Mutating a nanobody against a RelE/ParE family toxin

The target is a bacterial RelE/ParE family toxin from a type II toxin-antitoxin system. The site is a largely helical surface combining charged residues (Arg32, Arg35, Asp45), polar ones (Asn39, Gln41) and nonpolar ones (Met36, Ile48, Pro49).

Target sequence: MIKSFRDQETQKVFSRQRSRKLPPDIQQVAYRKLRMLSNAQTLADLRIPPANRLEKLAGDRAGQYSIRINDQWRICFEWHDGGAYKVEIVDYH

Starting nanobody: QVQLVESGGALVQPGGSLRLSCAASGFTDDDLILRWYRQAPGKEREWVAGMLLRDGSTSYEDSVKGRFTISRDDARNTVYLQMNSLKPEDTAVYYCNVRDGDDYWGQGTQVTVSS

Modelled complex:
Amino acid sequence: MIKSFRDQETQKVFSRQRSRKLPPDIQQVAYRKLRMLSNAQTLADLRIPPANRLEKLAGDRAGQYSIRINDQWRICFEWHDGGAYKVEIVDYH
Amino acid sequence: QVQLVESGGALVQPGGSLRLSCAASGFTDDDLILRWYRQAPGKEREWVAGMLLRDGSTSYEDSVKGRFTISRDDARNTVYLQMNSLKPEDTAVYYCNVRDGDDYWGQGTQVTVSS
């Protein structure tokens, strides 16, 4: 379950509202990934499919995980107590 | 109305094999993960394996990797858990689960691995 968002644009995508700040061509895939995140019970769920490339982040994002939308864009989040916190669509370019 | 019904639980000897079935219907879409959980008496329910319904991708708990396999029938109505090289530690009630907003659970099927 998603417990909180880091920004309004990610929240808009999850609510099926178009973001004018995010590329239009990633928003449908981003919605599907956010829905998967919302329906996850454990981190193990997020290894499915393998293309998610679930990764524990380091450096400035230590304590976070990411799953991929594509080669450039990711969803970053904190995970604890069976929920995702501070969920954010991030440009990893 | 998600509906989940497990079947196929039995008594088997160590080293044996068993195939569990989860008859599953009522999903709003296929971007959902169907999961197998198990619960031994007096223990917490533990995640065993999962499958994304849309593309059939799977993941397994480390202790069952190489021994258990999730598959799905051509009609997409039933998900299987093939369990090989069974050990006494695999003895549990096995449940299938889907979260589609709410959590949906079957009633479970008993697997007993004993001499």

Residues are numbered sequentially along each chain, without an antibody numbering scheme. All structures and binding outcomes here come from computer prediction, not measurement. Each variant is built on the baseline, the best design so far, and compared with it. Mutations are always in the binder.

Q: What happens to predicted affinity with methionine in place of Gly50, isoleucine in place of Ser57 and glutamine in place of Arg99?

A: It falls sharply, and no reliable complex emerges. In the baseline, Gly50 grazes target Ile48, Ser57 rests on target Pro49, and CDR3's Arg99 hydrogen-bonds to the target's Ala40 backbone. Added bulk or a lost bond could be responsible.

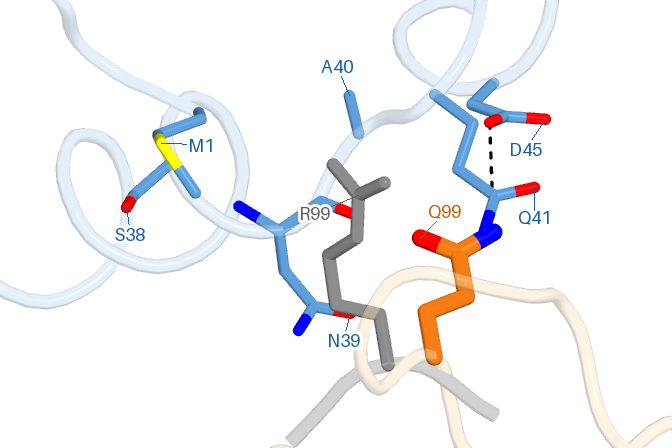
Glutamine in place of Arg99 near target Asn39, Ala40 and Gln41, with the old side chain gray, the new one orange and target residues blue. Only one of the repeated predictions is pictured each time, with dashes for its possible hydrogen bonds; the discussion ignores those that don't recur across predictions.

Q: Is proline in place of Ile33 a neutral change for predicted binding?

A: No, it is strongly detrimental, leaving the pose uncertain. Ile33, in CDR1, lies against target Asp45 and Ile48. Proline is shorter and restricts the backbone, which this design may not accommodate.

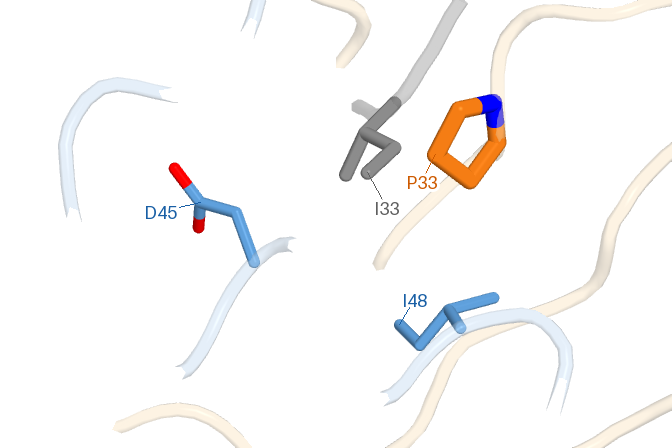
Proline in place of Ile33, with target Asp45 and Ile48.

Q: Is the variant with glutamine in place of Arg35 and asparagine in place of Ser59 a predicted improvement or regression?

A: A large regression, with no dependable pose. The binder's Arg35 forms a salt bridge with target Asp45, which neutral glutamine cannot do. That is a plausible cause, though Ser59, against target Ile48, changes too.

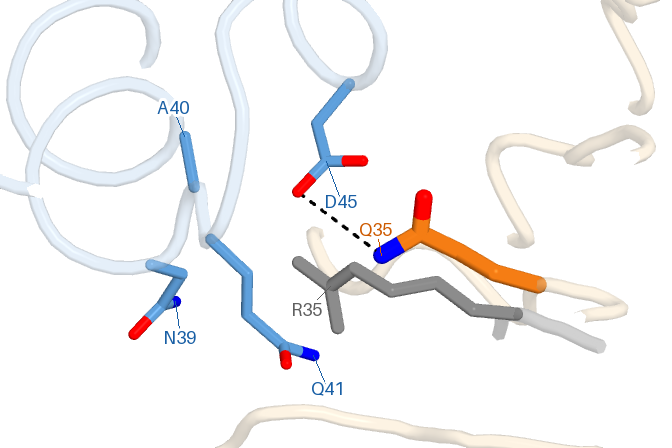
Glutamine in place of binder Arg35, with target Asn39, Gln41 and Asp45.

Q: Is predicted binding lost with glutamate in place of Asp31?

A: No, it is gained, and this variant becomes the baseline. Asp31 meets only target Arg32. Glutamate keeps the charge but is longer, also reaching target Arg35 and Met36, while its backbone bonds to target Asn39. Binder Asp30 gains a salt bridge to target Arg35 as Asp100 loses one. A closer CDR1 fit probably explains the gain.

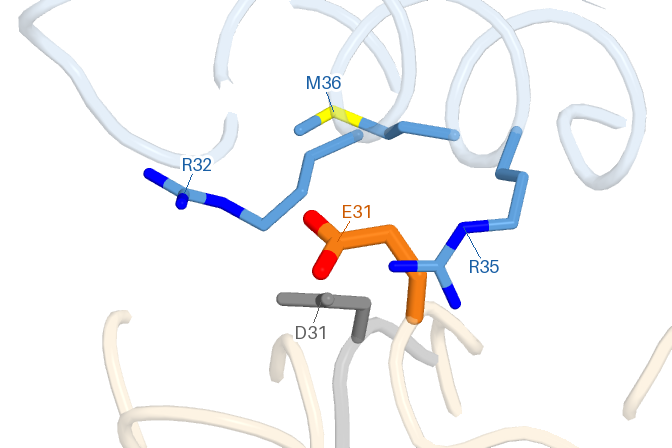
Glutamate in place of Asp31, with target Arg32, Arg35 and Met36.

Q: How does predicted affinity respond to proline in place of Ile33 plus histidine in place of Asp100?

A: It drops steeply, and the model finds no convincing pose. In this baseline Ile33 touches target Asp45, while Asp100 has no stable partner. Suspicion falls on proline, but the mutations are not separated.

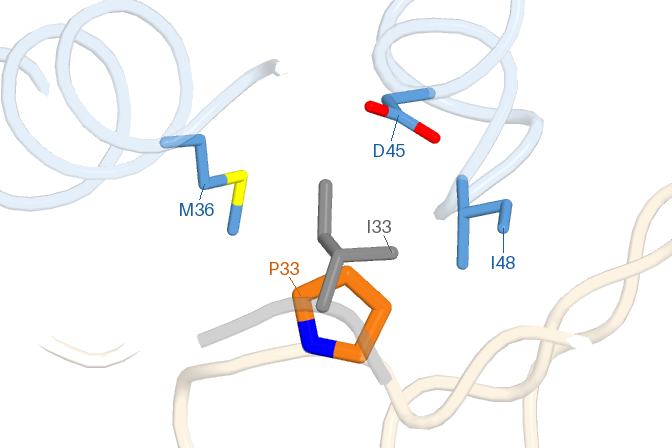
Proline in place of Ile33, with target Met36, Asp45 and Ile48.

Q: Is proline in place of Ile33, with serine in place of Asp103, neutral for predicted binding?

A: No, it is beneficial, and both mutations join the baseline. Pro33 sits against target Ile48 rather than Asp45, and Ser103 keeps the hydrogen bond to target Gln41. Framework Tyr37 gains bonds to target Thr42 and Asp45, although Glu31 loses touch with target Arg35 and Met36. Proline's effect evidently depends on its company. Removing an acid may help it fit, but serine is never tested alone.

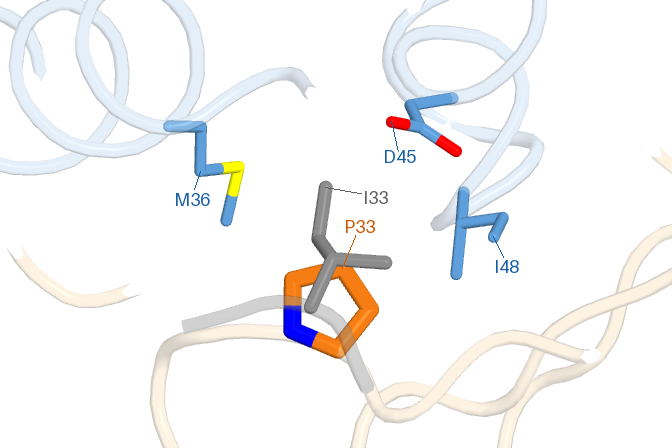
Proline in place of Ile33, with target Met36, Asp45 and Ile48.

Q: Do threonine in place of Glu31, phenylalanine in place of Leu32 and tyrosine in place of Asp100 give a predicted improvement or regression?

A: A severe regression, without a trustworthy pose. Glu31 lies against target Arg32, Leu32 against target Arg35 and Asn39, and Asp100 again pairs with target Arg35. Removing acids beside these arginines while adding rings may spoil both charge and shape matching.

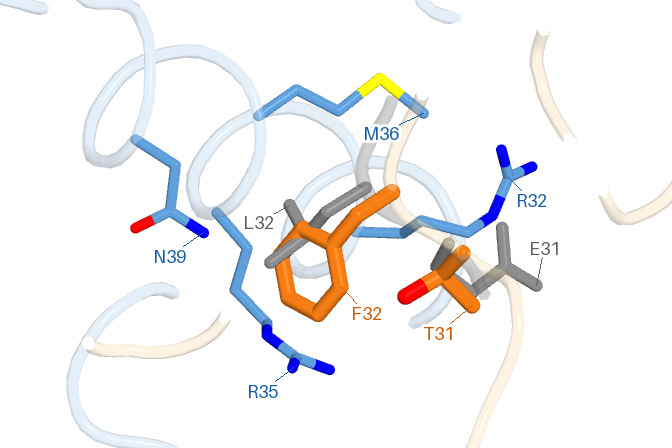
Phenylalanine in place of Leu32 and threonine in place of Glu31, with target Arg32, Arg35 and Asn39.

Q: Is predicted binding lost with arginine in place of Met51?

A: Yes, it declines. Either residue only brushes target Ile48. Neighboring Leu52 loses target Met36 while Ser57 gains target Pro49, so the charged side chain may act indirectly by shifting CDR2.

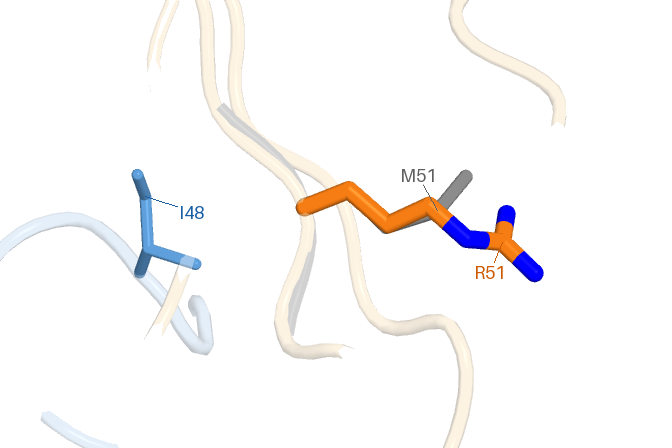
Arginine in place of Met51, with target Ile48.

Q: What happens to predicted affinity with asparagine in place of Pro33 and threonine in place of Asp100?

A: It falls a long way. Asn33 keeps target Ile48 and adds a bond to the target's Asp45 backbone, but Thr100 gives up the salt bridge to target Arg35. Binder Trp47 also loses target Ile48, and Ser59 its bond to the target's Arg47 backbone. The new bond apparently cannot offset these losses.

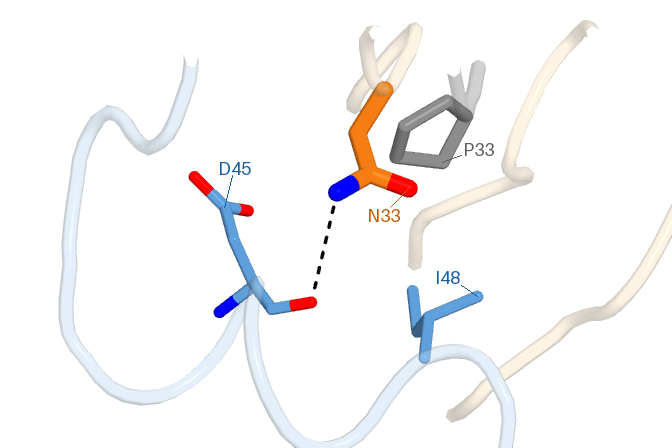
Asparagine in place of Pro33, with target Asp45 and Ile48.

Q: Are tryptophan in place of Leu32, histidine in place of Ser57 and asparagine in place of Gly101 together neutral for predicted binding?

A: No, they are very detrimental, and the binder's placement becomes unreliable. Leu32 and the Gly101 backbone both meet target Asn39, while Ser57 skims target Ile48 to Pro50. Every replacement is larger, so crowding is possible.

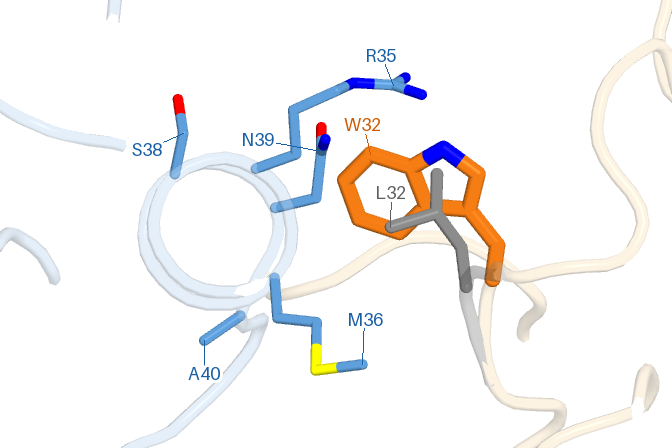
Tryptophan in place of Leu32, overlaid on the baseline's pose, with target Arg35, Met36 and Asn39.

Q: Is the variant with aspartate in place of Glu31, tyrosine in place of Leu32 and histidine in place of Leu52 a predicted improvement or regression?

A: A major regression, with no settled pose. It undoes the helpful lengthening at 31, enlarges 32, and puts a polar ring where Leu52 meets nonpolar target Met36 and Pro49. Any of these could contribute.

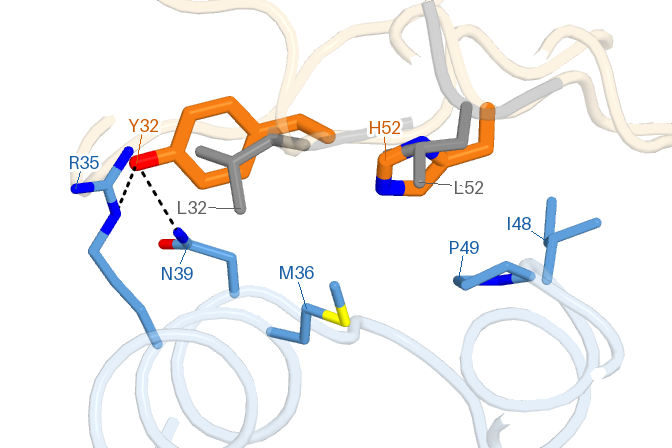
Histidine in place of Leu52 and tyrosine in place of Leu32, with target Arg35, Met36, Asn39 and Pro49.

Q: Is predicted binding lost with phenylalanine in place of Leu32 and glutamate in place of Asp100?

A: Yes, it declines greatly. Phe32 keeps leucine's partners, target Arg35 and Asn39, but Glu100 fails to hold the salt bridge to target Arg35 despite its charge. Binder Leu52 loses target Met36, and new bonds to target Asn39 replace Gly101's. Geometry seems to matter as well as charge.

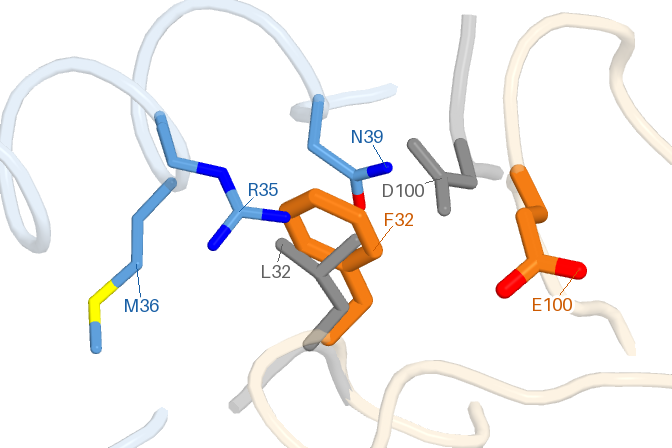
Phenylalanine in place of Leu32 and glutamate in place of Asp100, with target Arg35, Met36 and Asn39.

Q: Where does predicted affinity go with aspartate in place of Glu31 and arginine in place of Leu52?

A: Far down, and no credible complex forms. Arginine brings charge to the nonpolar patch of target Met36 and Pro49, probably a poor match, though the shorter acid beside target Arg32 may share the blame.

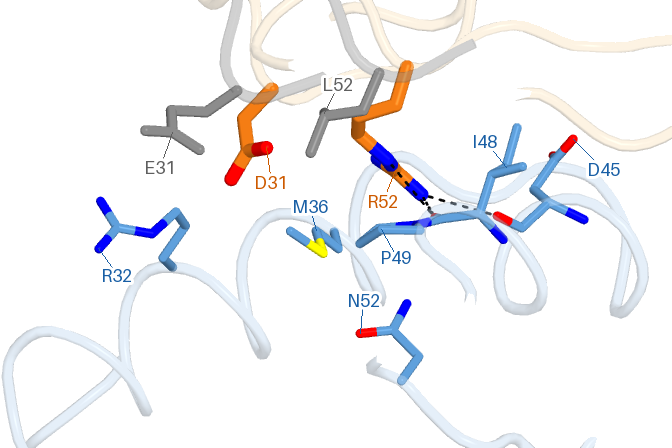
Arginine in place of Leu52 and aspartate in place of Glu31, with target Arg32, Met36 and Pro49.

Q: Is combining lysine in place of Arg35, arginine in place of Gly50 and isoleucine in place of Ser59 neutral for predicted binding?

A: No, it is highly detrimental, and the pose is unresolved. Lysine retains the charge facing target Asp45, but arginine adds bulk beside target Ile48, and isoleucine lacks the hydroxyl with which Ser59 can bond to the target's Arg47 backbone. Their separate effects are unknown.

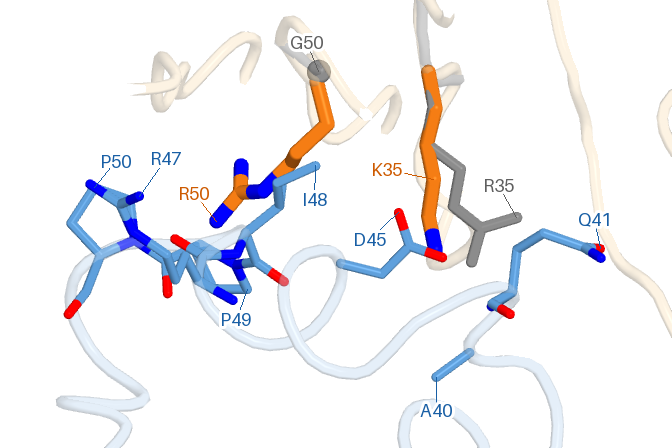
Lysine in place of binder Arg35 and arginine in place of Gly50, overlaid on the baseline's pose, with target Asp45, Arg47 and Ile48.

Q: Do phenylalanines in place of Leu52 and Arg99 give a predicted improvement or regression?

A: A large regression. Phe52 keeps target Met36 and Pro49 and adds Ile48. Phe99 rests on target Asn39 and Gln41 but loses arginine's bond to the Ala40 backbone, and binder Tyr37 loses its bond to target Thr42. Extra packing seems a poor exchange for these polar links.

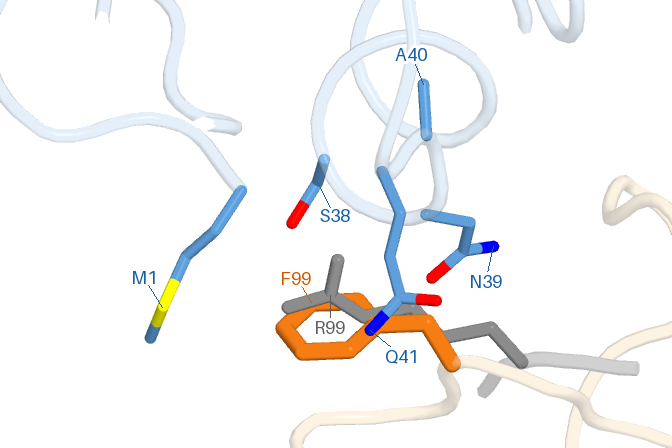
Phenylalanine in place of Arg99, with target Asn39, Ala40 and Gln41.

Q: Is predicted binding lost with lysine in place of Arg35, glutamate in place of Ser57 and histidine in place of Asp100?

A: No, it is gained, and all three mutations are kept. Lys35 preserves the salt bridge to target Asp45 but drops the bond to target Asn39. Glu57 settles on target Pro49, and His100 hydrogen-bonds to target Arg35 instead of forming a salt bridge. Binder Arg99 gains target Gln41, while Glu31 loses target Arg32. The contacts do not clearly explain the gain or credit any one mutation.

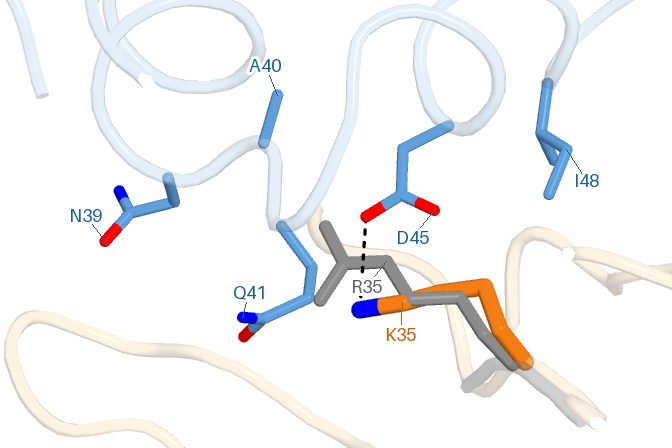
Lysine in place of binder Arg35, with target Asn39, Gln41 and Asp45.

This last variant is the best overall, with a confidently modelled interface and far better predicted binding than the start. It carries Glu31, Pro33, Lys35, Glu57, His100 and Ser103.

Final sequence: QVQLVESGGALVQPGGSLRLSCAASGFTDDELPLKWYRQAPGKEREWVAGMLLRDGETSYEDSVKGRFTISRDDARNTVYLQMNSLKPEDTAVYYCNVRHGDSYWGQGTQVTVSS

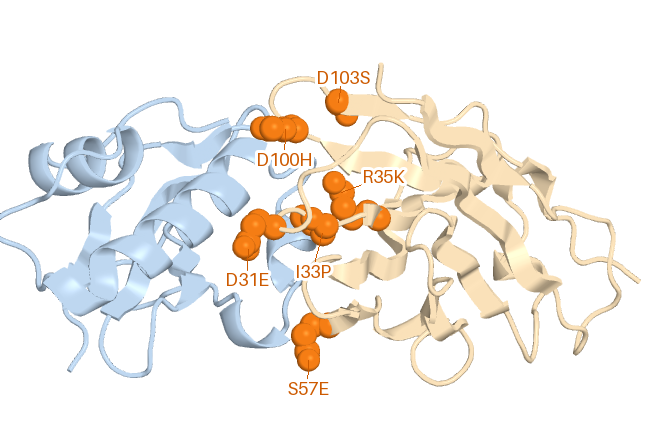
The final complex, with the target pale blue, the binder pale orange and side chains that differ from the start as orange spheres.

The predictions favor a positive side chain at binder position 35 facing target Asp45, and acidic or hydrogen-bonding partners for target Arg35, here Asp29 and His100. Glutamate is preferred to aspartate at 31. Along target Asn39 to Gln41, the favored designs keep Arg99, Gly101 and a hydrogen-bonding residue at 103. Binder Leu32 covers target Asn39, Leu52 covers Met36 and Pro49, and Pro33 covers Ile48, though proline succeeds only alongside Ser103. Binder Ser59 and Asp62 hold target Arg47, while framework Tyr37 and Trp47, never mutated, bond to target Asp45.

The predictions disfavor arginine at binder position 51. They also disfavor variants with aromatic rings at 32, bulk at 50, or replacements for Leu52, Ser59 or Arg99, although those mutations are only tested in combination.